# Fitting a minibinder to a Bordetella nitrogen regulatory IIA protein

How do you cover a greasy patch when its border is polar? That is the problem posed by this site on the nitrogen regulatory IIA protein from Bordetella. Leucines and alanines offer a nonpolar surface, while nearby arginines, an aspartate and a histidine need either water or a suitable partner.

Target sequence: MGKIADLLKDQDVLIDLDVPDKDALFDVASQGLANGCQISAQNILAALTRRERLGPTALGQEVAVPHASVEGLDGIHVLYARLKQPCFFDGATGMPVMHALFLIVPMPANQTHLDMLAEVARLFSQPDFQKALRRAESPAGIRQAFQAYCERSPADIGQAAVRAR

Starting binder, 88 residues: MSVAEEQAKFLKEVEENPELFDAAVFAQILLLAEIVDFINENKLETPKIKKILKKTMKAAFEQPSKMMEYLDELMEEVRKAMEEKEKQ

The two are predicted to dock like this:
Amino acid sequence: MGKIADLLKDQDVLIDLDVPDKDALFDVASQGLANGCQISAQNILAALTRRERLGPTALGQEVAVPHASVEGLDGIHVLYARLKQPCFFDGATGMPVMHALFLIVPMPANQTHLDMLAEVARLFSQPDFQKALRRAESPAGIRQAFQAYCERSPADIGQAAVRAR
Amino acid sequence: MSVAEEQAKFLKEVEENPELFDAAVFAQILLLAEIVDFINENKLETPKIKKILKKTMKAAFEQPSKMMEYLDELMEEVRKAMEEKEKQ
């Protein structure tokens, strides 16, 4: 069930990343994602940029989920970046982003892609999740936050109905 | 109205009223858009899927606490429709 936590390796976590704009963010993320697969950074960047042009992936509350289907990709790859300064996804007055979760999936997209986006939606609906991401001091801490909030920690049982999913 | 046309109208209304939604609802709207793309790409539109889709879009504005439940229902119906198509 905590599939993002299983996919997210320590090298896939960038903390306090200092980039001047969205283009630089996407470039750095594409290079990181390319290290984990057989697809060039240039092809990953093109796919992410093409999808972003169809509609922004910023969700408000300083979160974005840039994602794309990538031809020839062998499986799902993720990368998380916590930014040092806000990155604006719609120009200078657009939505500020401090947390970006990049998701690339094999082309064509399938039910597994939708299940991953549903997991993202559930994670970011939890108000303490972003605080946990901000407080983490290491890649292991970031992975731990994803795992804890995907698995519904014992502390969360009294705040929400317990459901097996 | 087609599923694609319904989605386009819905997304325009969302873009015109961004202050109505928090990040949780925006994440669910993003998921909905990806489900619609999957339905269209795989030609999975059925009356039941269309009904749940419209209920989900309405919930984004009127009862956001129900939206994830409807998205789960929608994803299950899409899974069933895909399985039926693959048996051919």

The binder meets the target through its helices 2 and 4. Each candidate modifies the parent, meaning the best design so far. All structures and binding outcomes here are computer predictions, not measurements.

## Q7K + A24G

Checked in silico, Q7K + A24G looks like a binding upgrade. In helix 2, A24 rests against the target's S125, whereas G24 makes a backbone-to-backbone hydrogen bond with the target's F124. Losing the methyl group may let the chains approach more closely. Position 7, in helix 1, has no lasting contact either way, though its contribution cannot be excluded. Both substitutions carry forward.

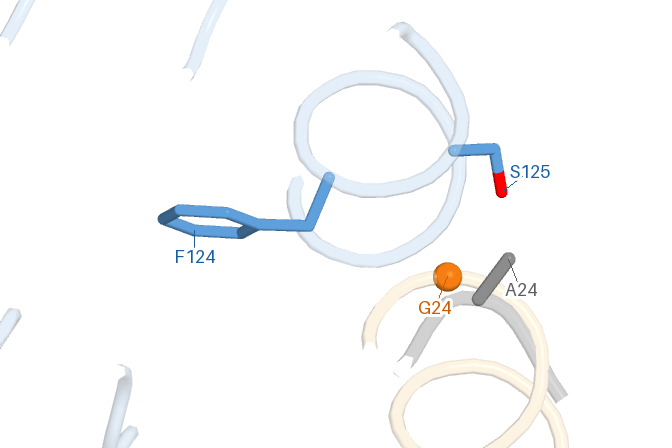
A24G beside the target's F124 and S125, with the old side chain in gray, the new in orange and target residues in blue. Here and below, any dashes link polar atoms that lie close in one sampled model; a bond that most other predictions lack is treated as absent in the text.

## A23S + E34Y

With A23S + E34Y present, predicted binding appears greatly diminished. E34, in helix 2, forms a salt bridge with the target's R51 and a hydrogen bond with its H67. Tyrosine keeps neither, offering only packing. S23 meanwhile trades a backbone hydrogen bond with the target's Q61 for a bond to Q130. The lost charge pair is a likely cause, and the parent stays.

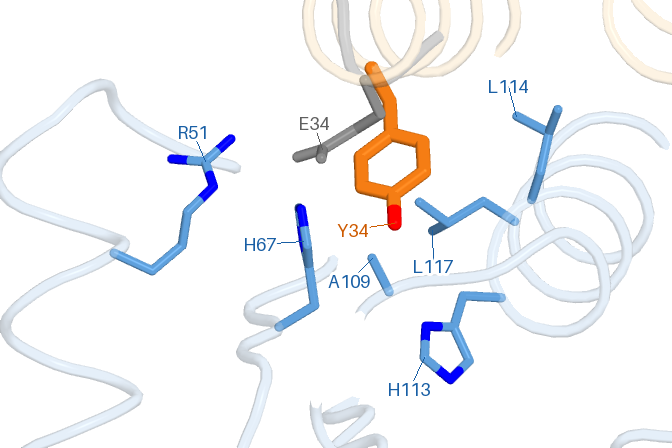
E34Y near the target's R51, H67, L114 and L117.

## P18R + Q28K

Following P18R + Q28K, modelled binding is enhanced. P18, in helix 1, has no regular partner, but arginine reaches the target's M95 and hydrogen-bonds to the backbone of its A58. In helix 2, K28 retains glutamine's hydrogen bond to the target's S125. Either long, positive side chain could be helping, and both join the parent.

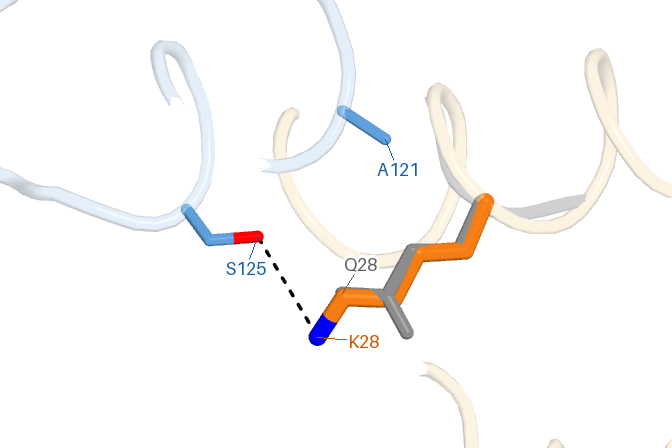
Q28K with the target's A121 and S125.

## R18P + F26A

The computed binding call for R18P + F26A is no real change. Restoring proline removes the contacts with the target's A58 and M95, while A26 in helix 2 still touches the target's L59, as phenylalanine does. Unless the effects cancel, neither the arginine nor the ring seems essential. The parent is kept.

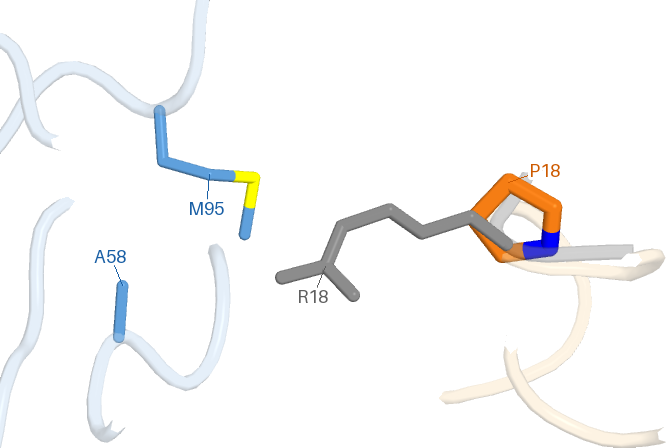
R18P with the target's A58 and M95.

## A23L + D72Q

In silico, A23L + D72Q looks like a wash. Leucine extends position 23's packing from the target's Q61 to L59, V63 and F124, but loses the backbone hydrogen bond. In helix 4, neutral Q72 gives up the salt bridge with the target's R122. Extra nonpolar contact may offset the polar losses, or none may matter much. Neither substitution is adopted.

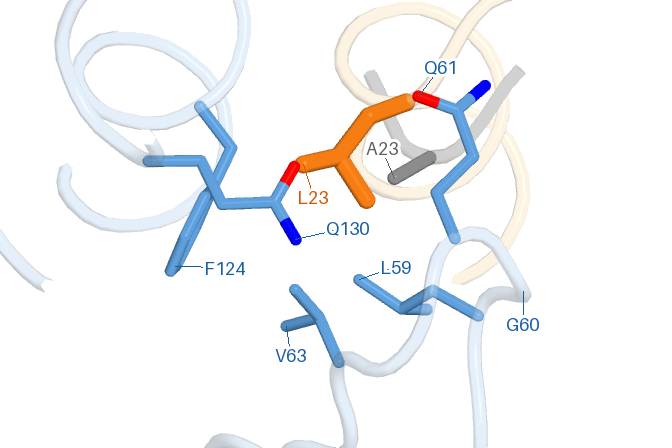
A23L among the target's L59, Q61, V63 and F124.

## F38A + M68E

In the presence of F38A + M68E, predicted binding appears diminished. F38, in helix 2, covers the target's N110, Q111 and L114, whereas alanine only grazes L114. In helix 4, M68 lies against the target's A118 and R122, but glutamate hardly reaches R122 despite its opposite charge. The binder's D72 also loses its salt bridge. Reduced nonpolar coverage plausibly hurts, and the parent stands.

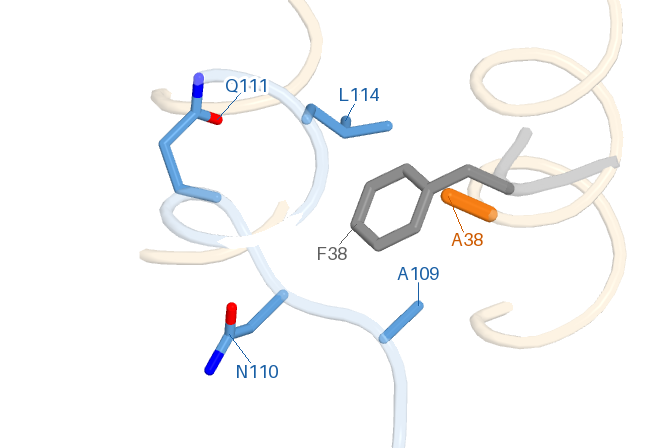
F38A opposite the target's N110, Q111 and L114.

## A27I + K28L

After A27I + K28L, modelled binding is sharply reduced. A27, in helix 2, sits against the target's A121, and isoleucine adds L59 and V120. L28 cannot make lysine's hydrogen bond to the target's S125. Packing also slips at the binder's L31 and M68, suggesting that bulk at 27 may push the helices out of place. The candidate is dropped.

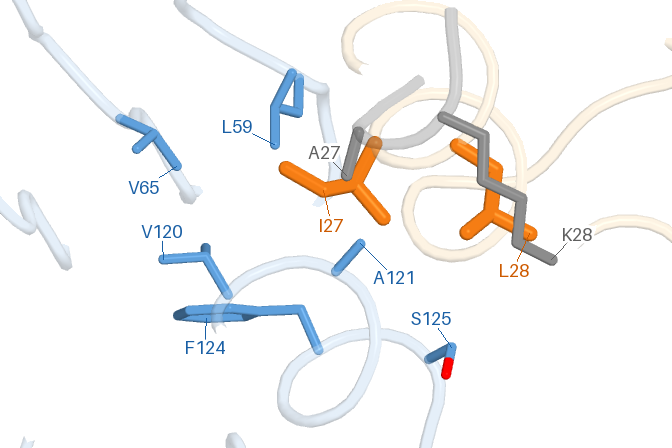
A27I and K28L near the target's L59, V120, A121 and S125.

## A27Y + L30Y

The predicted binding call for A27Y + L30Y is a large loss. Y27 adds contact with the target's L59. A helical turn away, Y30 hydrogen-bonds to the target's H67, which leucine merely touches, and reaches L59 and L117. Yet the binder's R18 and A23 lose their hydrogen bonds, and F26 leaves L59. Two rings probably crowd this stretch. The parent remains.

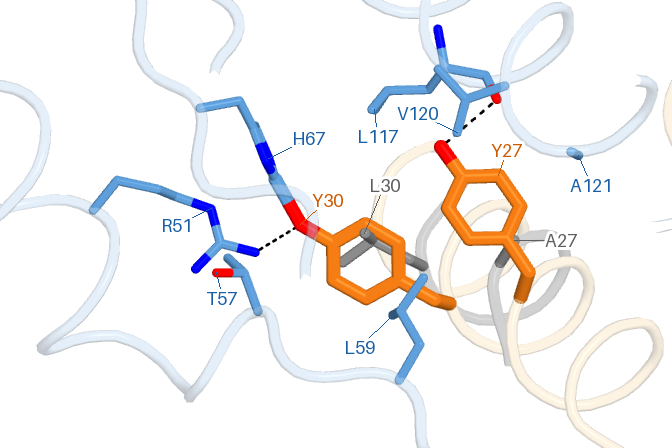
L30Y and A27Y facing the target's L59, H67, L117 and A121.

## L31D + M68W

Checked computationally, L31D + M68W looks like a major downgrade. L31, in helix 2, nestles among the target's L114, L117 and A118, with M68 also covering A118. The candidate has no reliable placement on the target, so its contacts are unknown. Burying aspartate in a nonpolar patch should be costly, and tryptophan may be too large. Neither is kept.

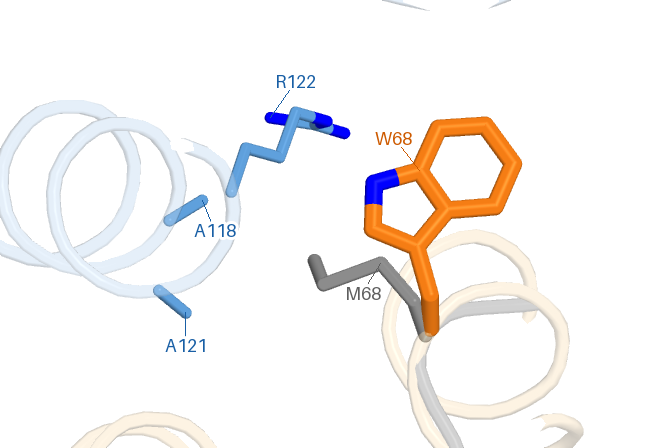
M68W near the target's A118, A121 and R122, with the variant laid onto the parent's pose.

## K28T + V78N

With K28T + V78N, binding appears weaker in the prediction. Threonine is polar but apparently too short to keep lysine's hydrogen bond with the target's S125. Position 78, in helix 4, only skims the target as either valine or asparagine. The missing bond may explain the decline, though asparagine also suits helices poorly. The parent holds.

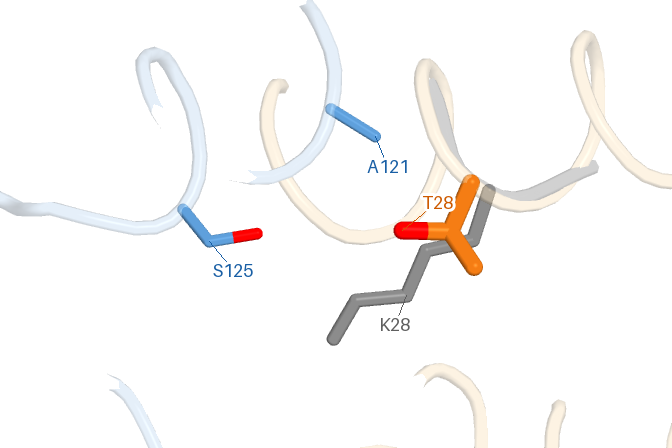
K28T opposite the target's A121 and S125.

## A27V + E34Q

Following A27V + E34Q, computed binding falls steeply. Glutamine is about glutamate's size but uncharged, and it loses both the salt bridge to the target's R51 and the hydrogen bond to H67. V27 adds contacts with the target's L59, V120 and F124. Both positions have figured in earlier large losses, so either could be responsible. The parent is unchanged.

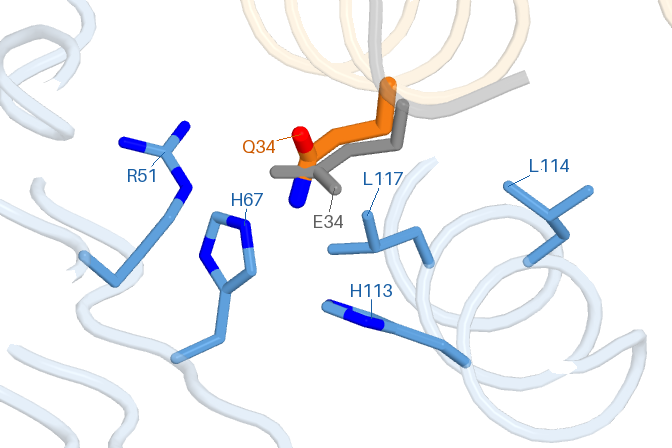
E34Q near the target's R51, H67 and L117.

## F26N + I35T

The modelled binding call for F26N + I35T is a gain. Asparagine keeps phenylalanine's contact with the target's L59 and adds a hydrogen bond to its backbone, a natural partner for an amide. In helix 2, T35 touches the target's L114 just as isoleucine does. The binder's R79 gains a salt bridge to the target's D115, while R18 loses its hydrogen bond. The new bonds may account for the gain, and both substitutions carry forward.

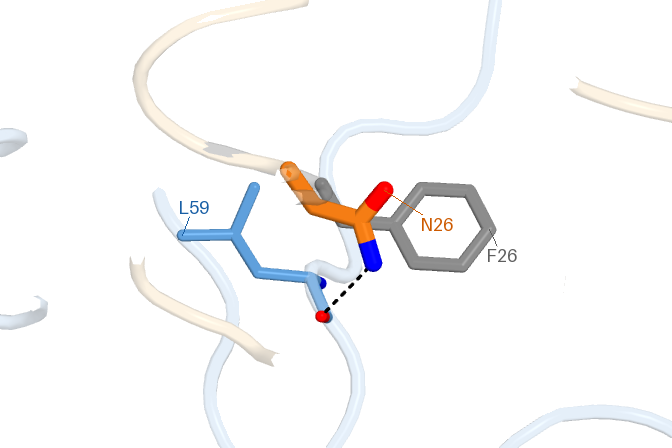
F26N beside the target's L59.

## A23F + L31A

Tested in silico, A23F + L31A looks like a severe downgrade, with no trustworthy bound arrangement. In the parent, A23 meets the target's L59 and Q61, and L31 spans its L114, L117 and A118. Alanine at 31 would leave a hydrophobic gap, while phenylalanine at 23 might not fit even though leucine does. Both are discarded.

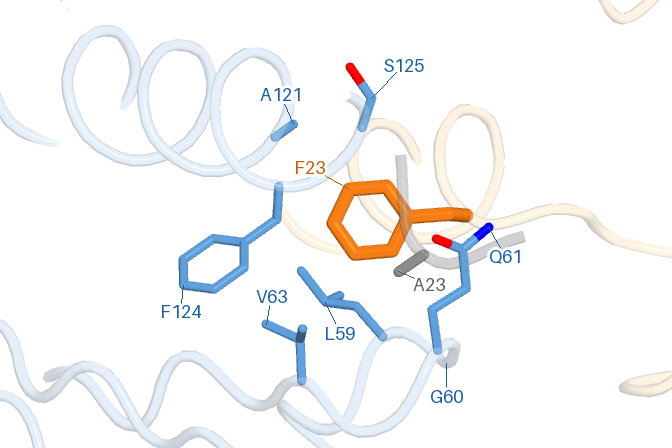
A23F near the target's L59, Q61, V63 and F124.

## K28F + M75A

In the presence of K28F + M75A, modelled binding appears diminished. F28 leans on the target's A121 and S125 but cannot make lysine's hydrogen bond. In helix 4, M75 stretches across the target's L114, D115 and A118, and alanine gives up all of these, merely brushing Q111. Either loss could matter. The parent stays.

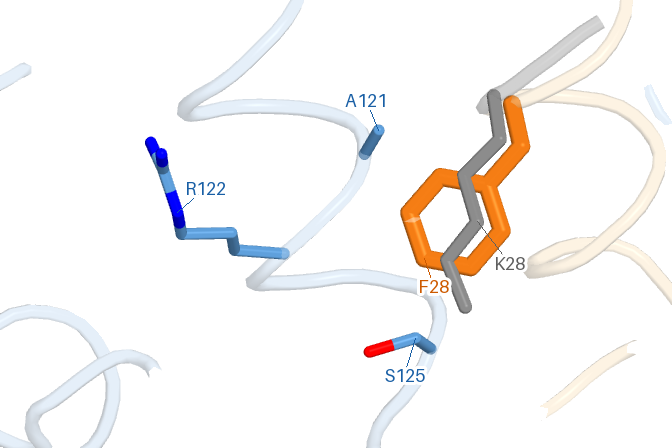
K28F against the target's A121 and S125.

## N26Y + M68I

After N26Y + M68I, predicted binding is greatly reduced. Tyrosine still touches the target's L59 but lacks asparagine's backbone bond. Branched I68 fails to maintain methionine's contacts with the target's A118 and R122, and packing loosens at the binder's L30, T35 and F38. Since earlier parents accommodate a ring at 26, position 68 is a reasonable suspect, though not isolated. Neither substitution survives.

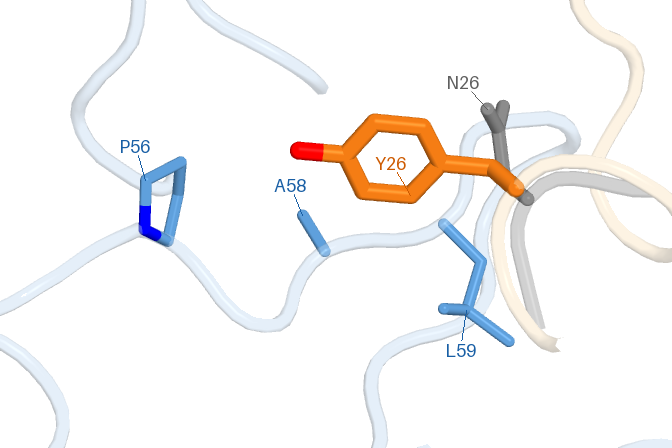
N26Y near the target's P56, A58 and L59.

## A23K + R79H

The computed binding call for A23K + R79H is a loss. K23 keeps the backbone bond to the target's Q61, reaches V63 and F124, and hydrogen-bonds to Q130. In helix 4, H79 bonds to the target's Q111 but gives up arginine's salt bridge with D115. That trade may be unfavorable, or lysine may dislike its partly nonpolar surroundings. The parent is retained.

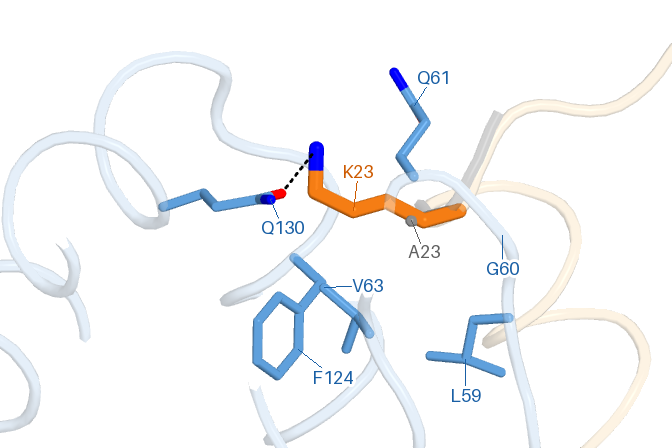
A23K among the target's Q61, V63, F124 and Q130.

## R18N + A23V

Checked in silico, R18N + A23V looks about even with the parent. R18 now only grazes the target's M95, so asparagine has little to lose by making no contact. V23 preserves the backbone bond to the target's Q61 and adds packing with V63 and F124, which again brings no evident benefit. The parent stays.

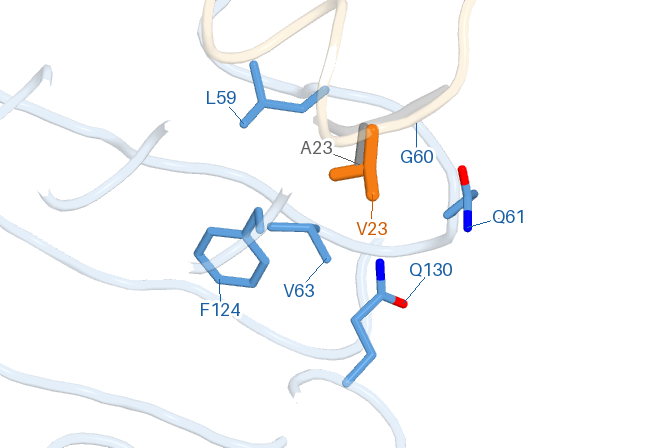
A23V among the target's L59, Q61, V63 and F124.

## T35I + F38Y

With T35I + F38Y, predicted binding appears essentially unaffected. Both 35 side chains touch the target's L114. Tyrosine keeps phenylalanine's contacts with the target's N110 and L114, though not Q111, and the binder's R79 loses its salt bridge. Similar shapes seem interchangeable here, and that bridge may be dispensable. Neither substitution is taken up.

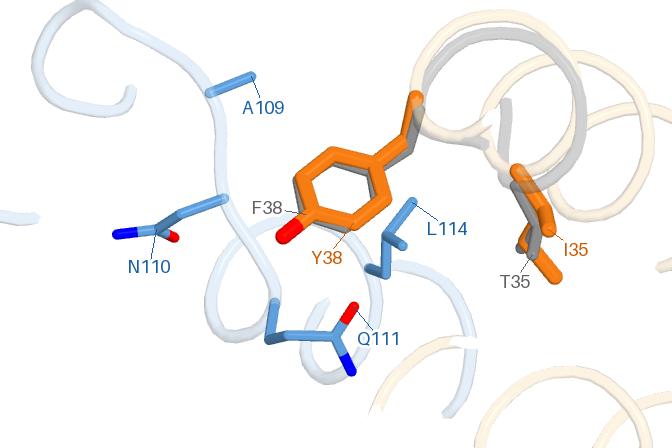
F38Y and T35I facing the target's N110, Q111 and L114.

## What this target wants

The best design overall carries Q7K + P18R + A24G + F26N + Q28K + I35T. It is predicted to bind far better than the start, with a confidently modelled interface.

Final binder: MSVAEEKAKFLKEVEENRELFDAGVNAKILLLAETVDFINENKLETPKIKKILKKTMKAAFEQPSKMMEYLDELMEEVRKAMEEKEKQ

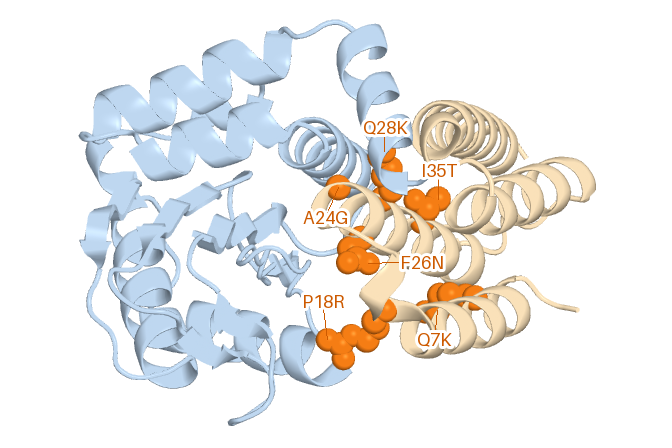
The final complex, with the target in pale blue, the binder in pale orange and side chains that differ from the start as orange spheres.

Because the substitutions come in pairs, individual roles remain inferences. The predictions favor a hydrophobic center, with the binder's L31 over the target's L114, L117 and A118. Around it they favor leucine at 30, an aromatic ring at 38 and flexible methionines at 68 and 75. Where the binder comes close, they favor small residues: glycine at 24 and alanine at 27.

The preferred polar groups each reach a specific partner. The binder's E34 pairs with the target's R51 and H67, N26 with the backbone of L59, and K28 with S125. The salt bridges from the binder's D72 and R79 are less clearly needed. Position 18 seems permissive, 23 accepts alanine, valine or leucine, and 35 takes threonine or isoleucine.

The predictions argue against enlarging 27, removing the charge at 34, putting a charged or tiny residue at 31, or replacing M68. Above all, they warn against adding bulk just to touch more of the target, since several candidates gain contacts that way and still lose predicted binding.